The target is LY56_00709, a UPF0102 family protein from Rhodobacterales. The site considered here is a helix together with its neighboring loops and strands, and the binder is a nanobody.

Target sequence: MRQERNYHAGLAAETSVLRQYLAAGYALLAQRFRGDQGEIDLILQRGDDVIFVEVKKSRTFEAAALRLGSRQIARILDTASEFLGTQPRGQLTPTRFDVALVNSVGEVTVLENALAP

Starting nanobody: DVQLVESGGGLVQAGGSLRLSCAASGFTFSSYNMYWGRQAPGKGREWVSGILRIGGKTYYADSVKGRFTISRDNAKNTLYLQMNNLKPEDTALYYCARFSFTRYLDIYWGQGTQVTVSS

Structure prediction before any mutation:
């Protein structure tokens, strides 16, 4: 019961984020793409760019957004590399890594290039 | 300093083979995905092949799949591209690359090695 509620709450957050990207002119390439090294919540495209999105649901925006651990980042990058290997331009595909924050009332804030140093 | 030095290019007749090497230094080679790209005269850069750091998964552009084989030797810090059944359209300057997903971690590649395939 609690696990199922938490899973559905995560899916609802991902759906809200997806809607915002679609409204902004992005197209969905994959949702919950699973590779050998991990999973990416949303993969989108706009023009030639492929955008990898990690969705974070938190009671506050500040702590969740800025506390991606190095292990989680490495898993995201490895999984993105797996996805890009299937694309026509491979690893030369222009990419962006975003973090989408969803608060307790369902509001979405997108931090573009959030994995950039 | 990161260095990638390609070698093994040359002139070869169509149907022939070449093996390219890329010697890497200045970074922990085994910790990076590695790639081959190429650029023909008057054209943009084309992705050719990649090999992942974990699991050794390999990927190929459709134009070379079945003819080219990427491999790596982490003990020698060397990336390879075996190119078989070469065609005139494979003529290009070939680069190896260490690739980053962000602008601030741009692609590192060497000066390239020329491959010229005569008909």
């Amino acid at each position: 019961m609690r696990q199922e509620r938490n899973y559905h709450a995560g899916l609802a957050a991902e759906t809200s984020v997806l809607r915002q990207y679609l409204a902004a002119g992005y197209a969905l390439l994959a949702q919950r793409f699973r590779g050998d090294q991990g999973e990416i919540d949303l993969i989108l495209q706009r023009g030639d760019d492929v955008i990898f999105v990690e969705v974070k649901k938190s009671r506050t925006f500040e702590a969740a957004a800025l506390r991606l651990g190095s292990r989680q980042i490495a898993r995201i990058l490895d999984t993105a590399s797996e996805f890009l290997g299937t694309q026509p331009r491979g690893q030369l595909t222009p990419t962006r890594f975003d973090v989408a924050l969803v608060n307790s009332v369902g509001e979405v804030t997108v931090l573009e290039n959030a994995l950039a140093p | 300093d990161v260095q990638l030095v390609e070698s093994g290019g040359g002139l070869v007749q169509a149907g022939g083979s070449l093996r390219l090497s890329c010697a890497a230094s200045g970074f922990t080679f085994s910790s990076y995905n590695m790639y081959w790209g190429r650029q023909a005269p008057g054209k943009g850069r084309e992705w050719v092949s990649g090999i992942l750091r974990i699991g050794g998964k390999t990927y190929y552009a459709d134009s070379v799949k079945g003819r080219f084989t990427i491999s790596r030797d982490n003990a020698k810090n060397t990336l390879y591209l075996q190119m078989n059944n070469l065609k005139p359209e494979d003529t290009a300057l070939y680069y190896c690359a260490r690739f980053s997903f962000t602008r601030y971690l741009d692609i590192y590649w060497g000066q390239g090695t020329q491959v010229t395939v005569s008909s």

All the structures and binding outcomes described here come from computation, and none has been measured. Residues are numbered sequentially along each chain, not by an antibody scheme. Replacements are always in the binder, and each mutant is compared with the parent sequence, the best design up to that point.

## Mutant 1: positions 57 and 101

What happens when K57R keeps a positive charge in CDR2 and F101L keeps a hydrophobic side chain in CDR3?

Prediction: The mutant ranks lower. In the parent sequence, Lys57 forms salt bridges with target Asp36 and Glu82, while Phe101 rests against target Leu77, Ala80, Leu84 and Phe97. The mutant cannot be placed reliably, and neither replacement can be blamed alone.

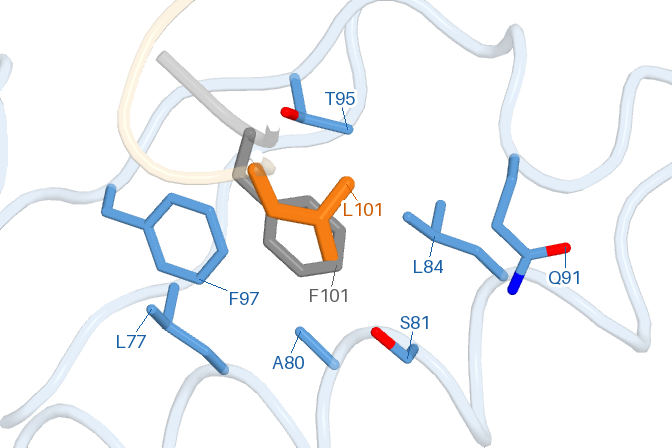
F101L beside target Leu77, Ala80, Leu84 and Phe97, with the old side chain gray, the new one orange and target residues blue. Dashes in these pictures mark polar contacts in a single prediction; the text goes by what most predictions agree on, which may be fewer bonds.

## Mutant 2: positions 59 and 105

How does the binder fare when Y59V removes one aromatic ring and L105F adds another?

Prediction: Modelled binding is much weaker, with no dependable pose. Binder Tyr59 lies against target Glu82 and Gly85, whereas Leu105 has no consistent contact. Valine may be too short to cover that patch, though either replacement could contribute.

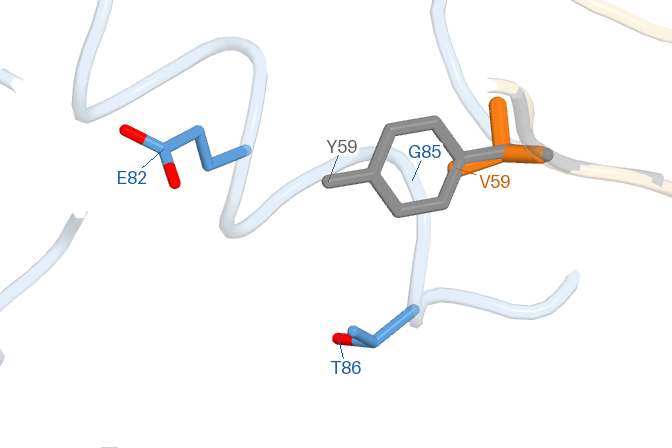
Y59V, overlaid on the parent pose, with target Glu82, Gly85 and Thr86.

## Mutant 3: positions 53 and 104

Where do R53K and Y104S together leave the design?

Prediction: It ranks below the parent sequence. Binder Arg53 pairs with target Asp78, and Tyr104 makes no lasting contact. Lysine keeps the charge, but the mutant's placement is uncertain, so we cannot tell whether the salt bridge survives.

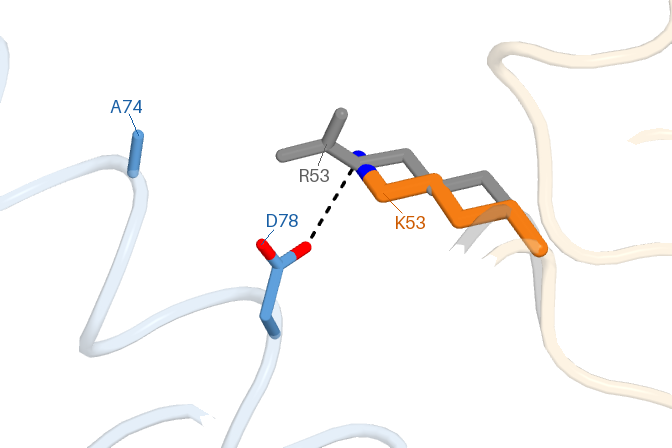
R53K with target Ala74 and Asp78.

## Mutant 4: position 107

What does the added bulk of I107W do in CDR3?

Prediction: It makes predicted binding far weaker. Binder Ile107 only grazes target Leu92, and no trustworthy pose emerges with tryptophan. The large ring may crowd the interface edge or disturb the loop.

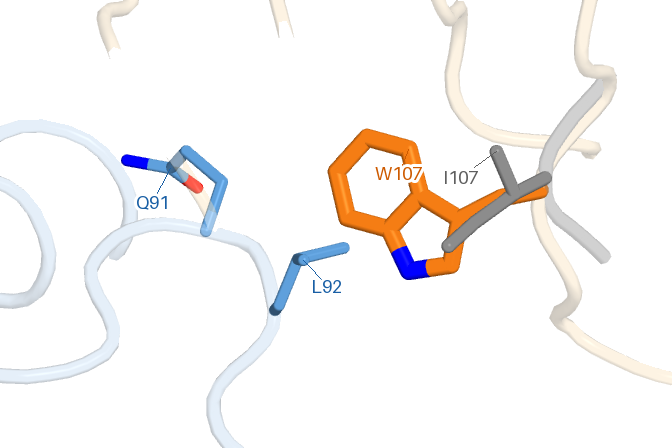
I107W, overlaid on the parent pose, with target Gln91 and Leu92.

## Mutant 5: positions 33 and 57

What follows from combining N33L in CDR1 with K57N in CDR2?

Prediction: The pair ranks far lower and has no reliable pose. Leucine cannot reproduce the hydrogen bond from binder Asn33 to target Ser81, and asparagine lacks the charge that Lys57 offers target Asp36 and Glu82. Either loss could matter.

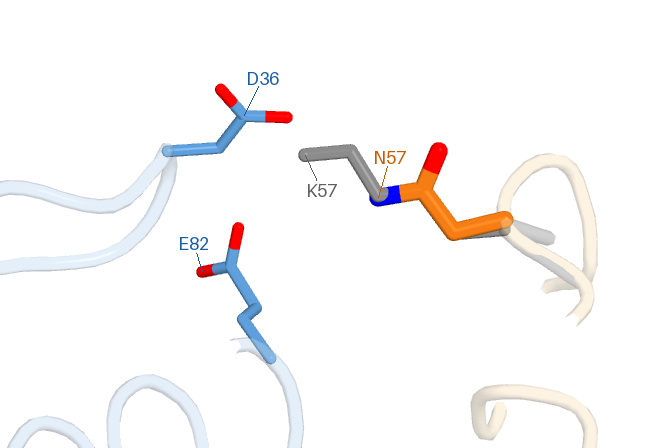
K57N, overlaid on the parent pose, with target Asp36 and Glu82.

## Mutant 6: position 59

What if Y59A alone trims a ring down to a methyl group?

Prediction: Computed binding is much weaker, and the pose becomes uncertain. Glycine has no side chain, so target Gly85 leaves an open patch of helix beside Glu82. The binder's tyrosine probably covers it in a way alanine cannot.

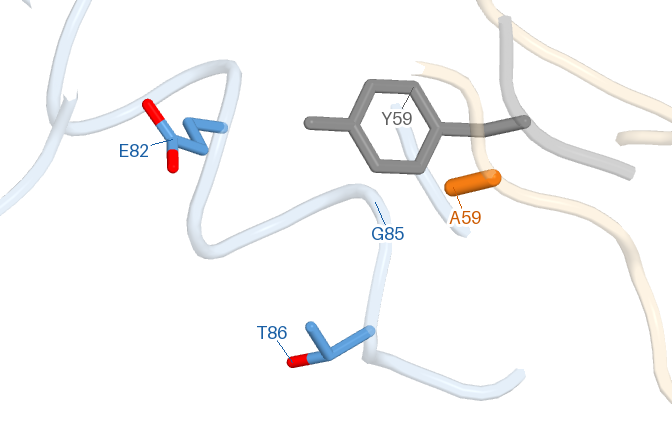
Y59A with target Glu82, Gly85 and Thr86.

## Mutant 7: positions 35 and 107

How do the more polar side chains of Y35K and I107T perform?

Prediction: They rank far lower, without a dependable placement. Binder Tyr35 leans on target Gln91, and Ile107 brushes target Leu92. Trading a packed ring for a charge may be costly, but the two effects are not separated.

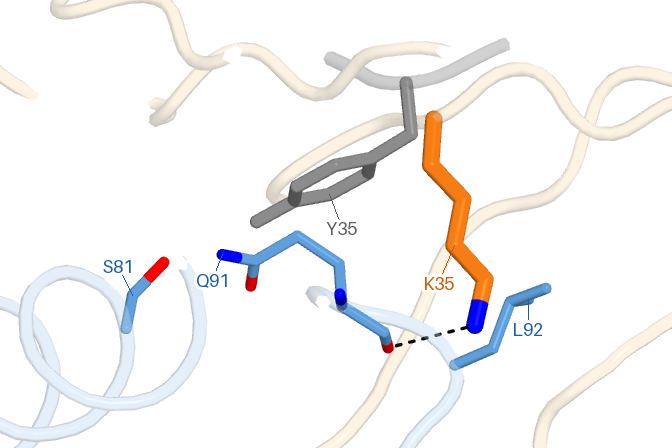
Y35K with target Ser81, Gln91 and Leu92.

## Mutant 8: position 105

What comes of L105V, which removes a single carbon?

Prediction: Expected binding is far weaker. Binder Leu105 has no stable target contact and the mutant has no clear pose, so contacts do not explain this. An effect on the shape of CDR3 is one possibility.

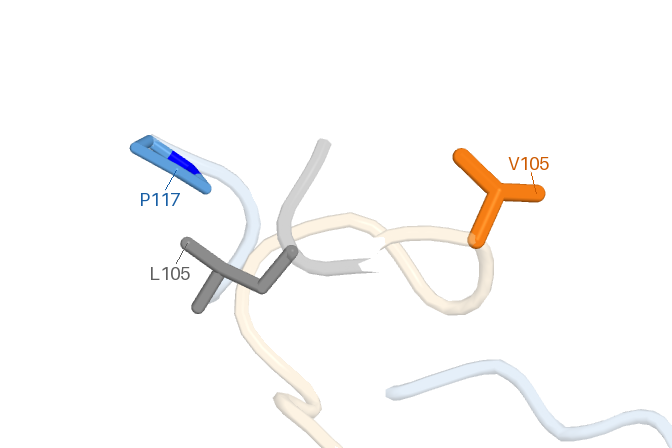
L105V, overlaid on the parent pose, with target Pro117.

## Mutant 9: positions 54 and 101

What do two leucines, I54L and F101L, do together?

Prediction: Modelled binding is much stronger, and this becomes the parent sequence. Binder Leu54 meets target Gln37, as isoleucine does. Leu101 keeps target Leu77, Ala80 and Phe97, leaves Leu84 and reaches Phe52 and Leu115. Binder Asn33 also gains hydrogen bonds to target Asp78 and the Leu77 backbone, and settles against Ser81.

A better seat in the hydrophobic patch is plausible, but F101L also appears in the lower-ranked first mutant, so the credit belongs to the pair.

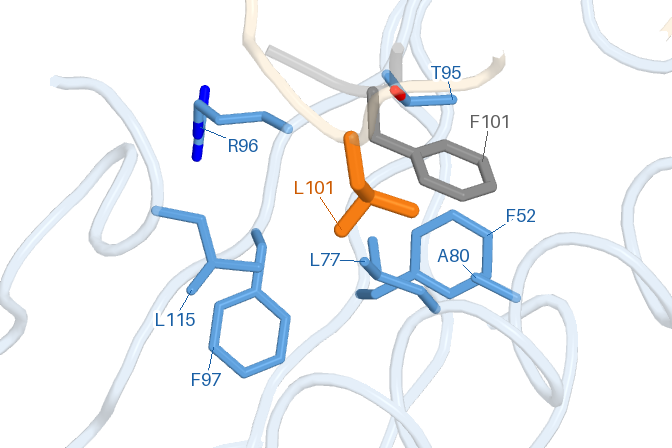
F101L with target Phe52, Leu77, Ala80, Phe97 and Leu115.

## Mutant 10: position 57

How does the new parent sequence respond to K57A?

Prediction: The mutant ranks far lower and cannot be positioned with confidence. Alanine cannot make the salt bridges from binder Lys57 to target Asp36 and Glu82. This lone replacement suggests that the acidic pair favors a long, positive partner.

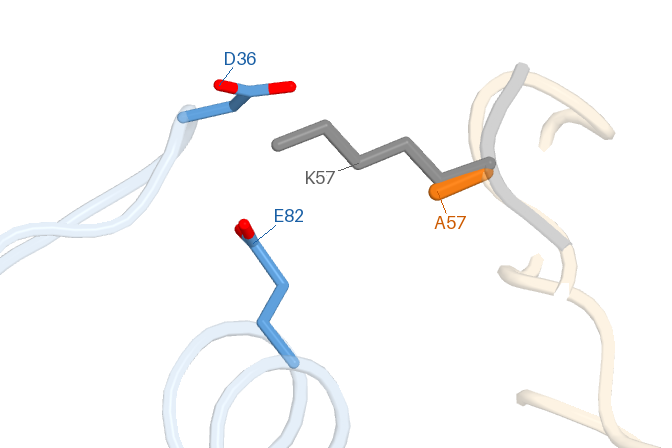
K57A, overlaid on the parent pose, with target Asp36 and Glu82.

## Mutant 11: positions 35 and 99

What results when Y35L and F99L exchange two rings for leucines?

Prediction: Much weaker binding is predicted, with no settled pose. Binder Tyr35 contacts target Gln91 and Leu92, while Phe99 spans target Leu77, Ser81, Leu84 and Gln91. The leucines may fill this space between helix and loop poorly.

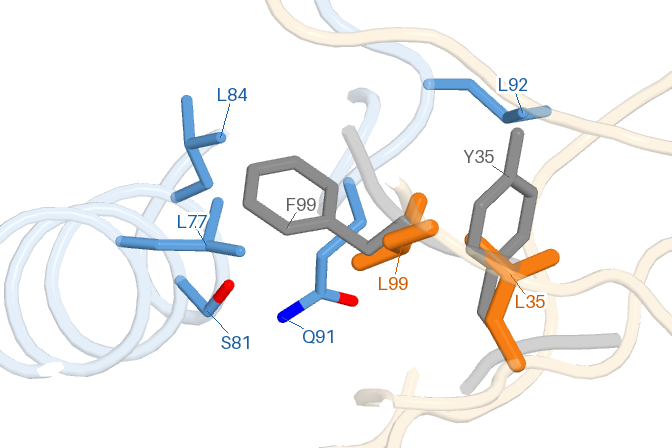
F99L and Y35L with target Leu77, Ser81, Leu84, Gln91 and Leu92.

## Mutant 12: position 107

What does a negative charge, introduced by I107D, do in CDR3?

Prediction: The mutant ranks higher and becomes the parent sequence. Binder Ile107 has no persistent contact at this stage, and Asp107 only skims target Gln91. So light a touch hardly explains the gain, although a small charged group may suit this peripheral position.

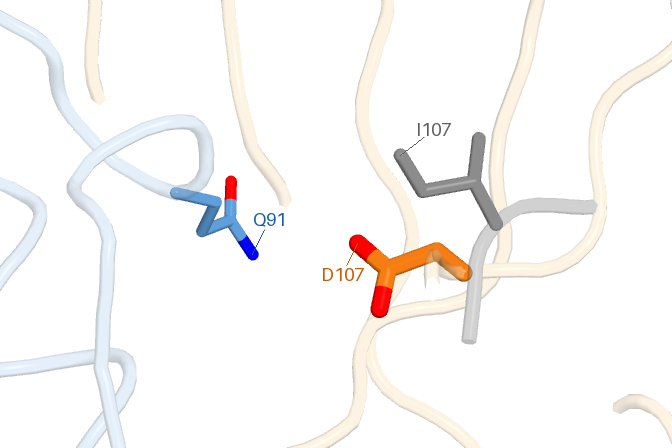
I107D with target Gln91.

## Mutant 13: position 103

How does lysine compare with arginine in R103K?

Prediction: The ranking is about level, and Arg103 stays. Binder Lys103 loses the salt bridge to target Asp49 but adds a hydrogen bond between its backbone and that of target Thr95, perhaps in compensation. Both residues lie against the like-charged target Arg96 and bond through their backbone to target Asn113.

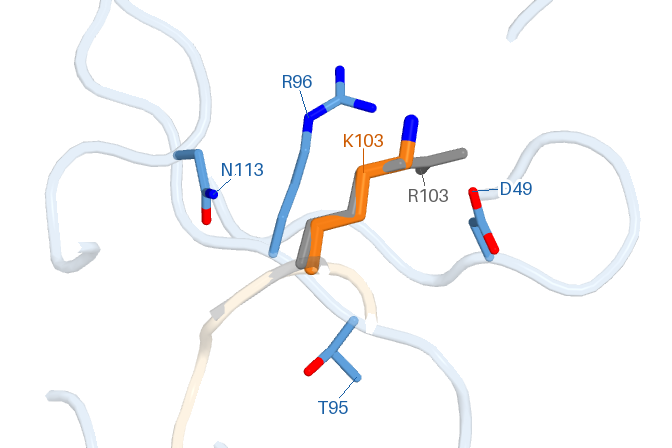
R103K with target Asp49, Thr95, Arg96 and Asn113.

## Mutant 14: position 102

What about T102R, which puts a long, charged side chain next door?

Prediction: Computed binding is essentially unchanged, so Thr102 is retained. Both side chains touch target Leu115 and Ala116, and arginine finds no salt bridge, which may be why it adds nothing.

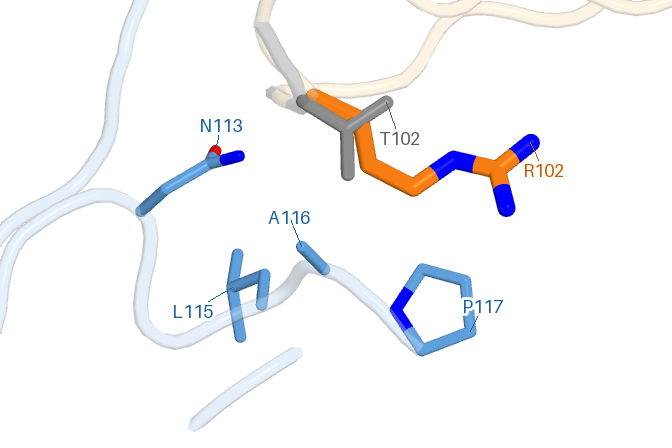
T102R with target Asn113, Leu115, Ala116 and Pro117.

## Mutant 15: positions 53 and 103

How does R53K fare alongside R103H?

Prediction: This combination ranks lower. Binder Lys53 preserves the packing and salt bridge with target Asp78. His103 loses the bridge to target Asp49 and the bond to Asn113, only brushing Thr95, Arg96 and Asn113. That points toward position 103, but R53K is never tested alone and may share the cost.

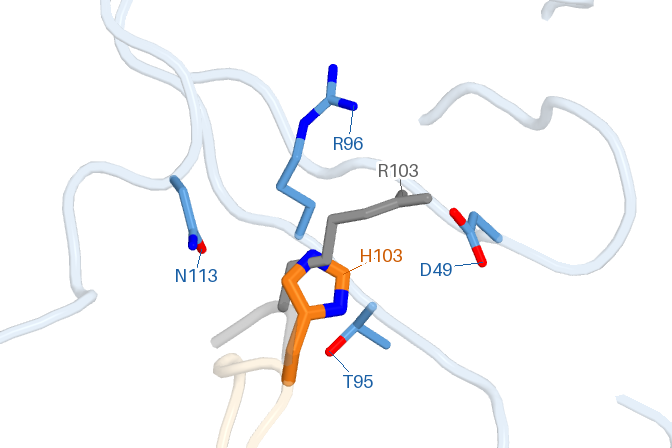
R103H with target Asp49, Thr95, Arg96 and Asn113.

## Mutant 16: positions 99 and 103

What happens when F99I and R103G shrink two CDR3 side chains?

Prediction: Modelled binding is far weaker, and the pose shifts. Binder Phe99 contacts target Leu77, Ala80, Ser81, Leu84 and Gln91, whereas Ile99 scarcely reaches Gln91. Gly103 holds none of arginine's contacts. Binder Leu54 picks up target Gln37, but Leu101 loses target Phe52, and Asn33 loses its bond to target Leu77 and its packing against Ser81.

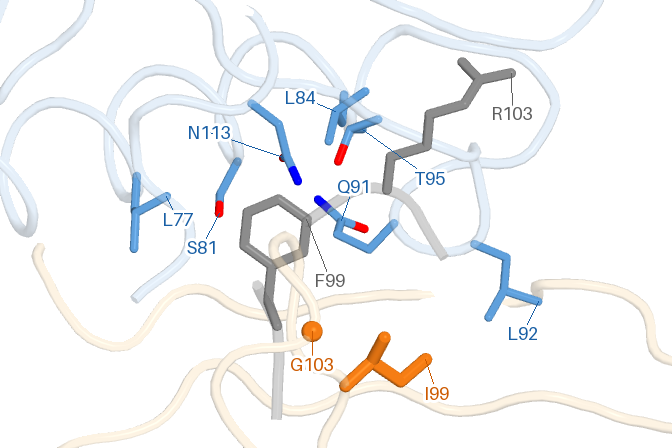
F99I and R103G with target Leu77, Ser81, Leu84, Gln91, Thr95 and Asn113.

## Mutant 17: positions 99 and 103

And if R103G is paired with F99E?

Prediction: The mutant ranks about even with the parent sequence, which is kept. Binder Glu99 hydrogen bonds to target Ser81 and Gln91, while Gly103 just grazes target Asn113. The binder's Met34 backbone gains a bond to target Gln91 and Leu54 meets target Gln37, although Asn33 loses contacts along the helix.

This mutant differs from the previous one only at position 99, so glutamate outperforms isoleucine here, probably because hydrogen bonds make up for lost ring packing.

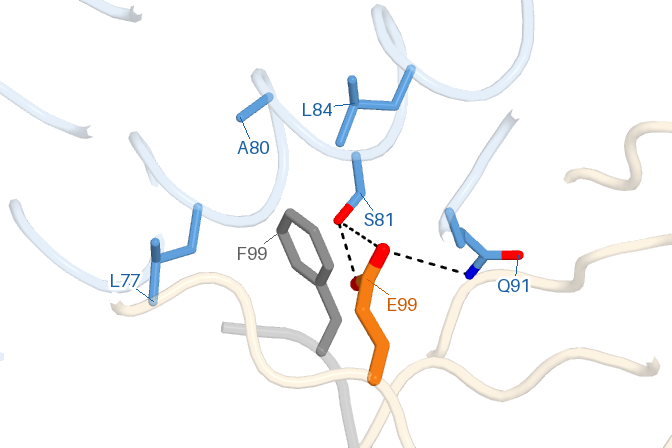
F99E with target Leu77, Ala80, Ser81, Leu84 and Gln91.

## Mutant 18: positions 33 and 101

What comes of combining N33S with L101F, which restores the starting ring?

Prediction: Expected binding is stronger, and both replacements are kept. Binder Ser33 gives up asparagine's hydrogen bonds to target Leu77 and Asp78, keeps the one to Ser81 and adds one to Gln91. Phe101 retains target Phe52, Leu77, Ala80, Phe97 and Leu115, and exchanges Thr95 for Ile76 and Arg96.

Elsewhere, binder Tyr32 meets target Leu77, Leu52 meets target Asp78, and the Met34 backbone bonds to target Gln91. Binder Arg53 loses its salt bridge, and Thr102 leaves target Ala116. Serine and phenylalanine may together allow a closer fit, but their shares are unknown.

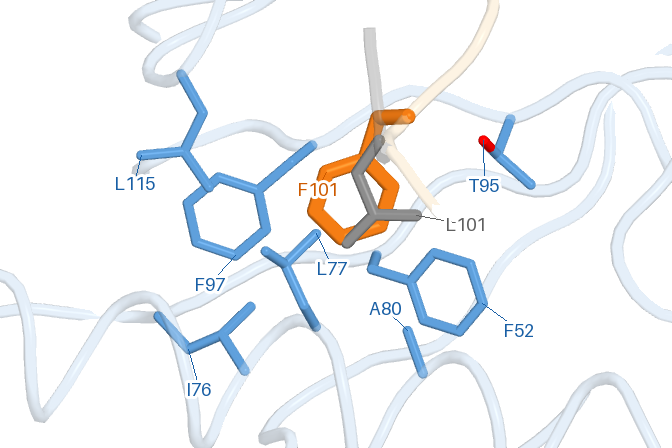
L101F with target Phe52, Ile76, Leu77, Ala80, Phe97 and Leu115.

## What the predictions favor

Mutant 18 is the best design overall. It differs from the start by N33S, I54L and I107D, ranks far higher, and has a confidently predicted interface.

Final nanobody: DVQLVESGGGLVQAGGSLRLSCAASGFTFSSYSMYWGRQAPGKGREWVSGILRLGGKTYYADSVKGRFTISRDNAKNTLYLQMNNLKPEDTALYYCARFSFTRYLDDYWGQGTQVTVSS

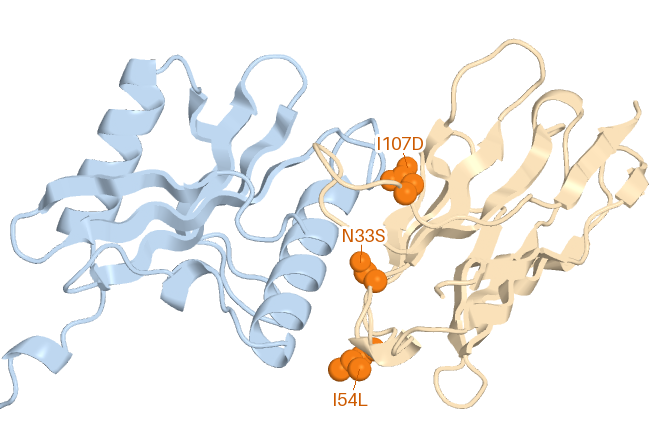
The final complex, with the target pale blue, the binder pale orange and side chains that differ from the start as orange spheres.

The clearest predicted preferences are for binder Lys57 opposite target Asp36 and Glu82, and binder Tyr59 over target Gly85. Position 101 favors a large hydrophobic side chain against target Phe52, Leu77, Ala80, Phe97 and Leu115, with leucine or phenylalanine serving according to the accompanying replacements.

Around target Ser81 and Gln91, the best design offers a small hydrogen-bonding residue at 33 and rings at Tyr35, Trp47 and Phe99. Position 99 appears to need either broad packing or glutamate's hydrogen bonds. At the margins, the predictions favor aspartate at 107 and tolerate arginine at 102 or lysine at 103. They argue against removing the charge at 57, shortening 59, placing tryptophan at 107 or valine at 105, and assuming that a residue without target contacts is free to change.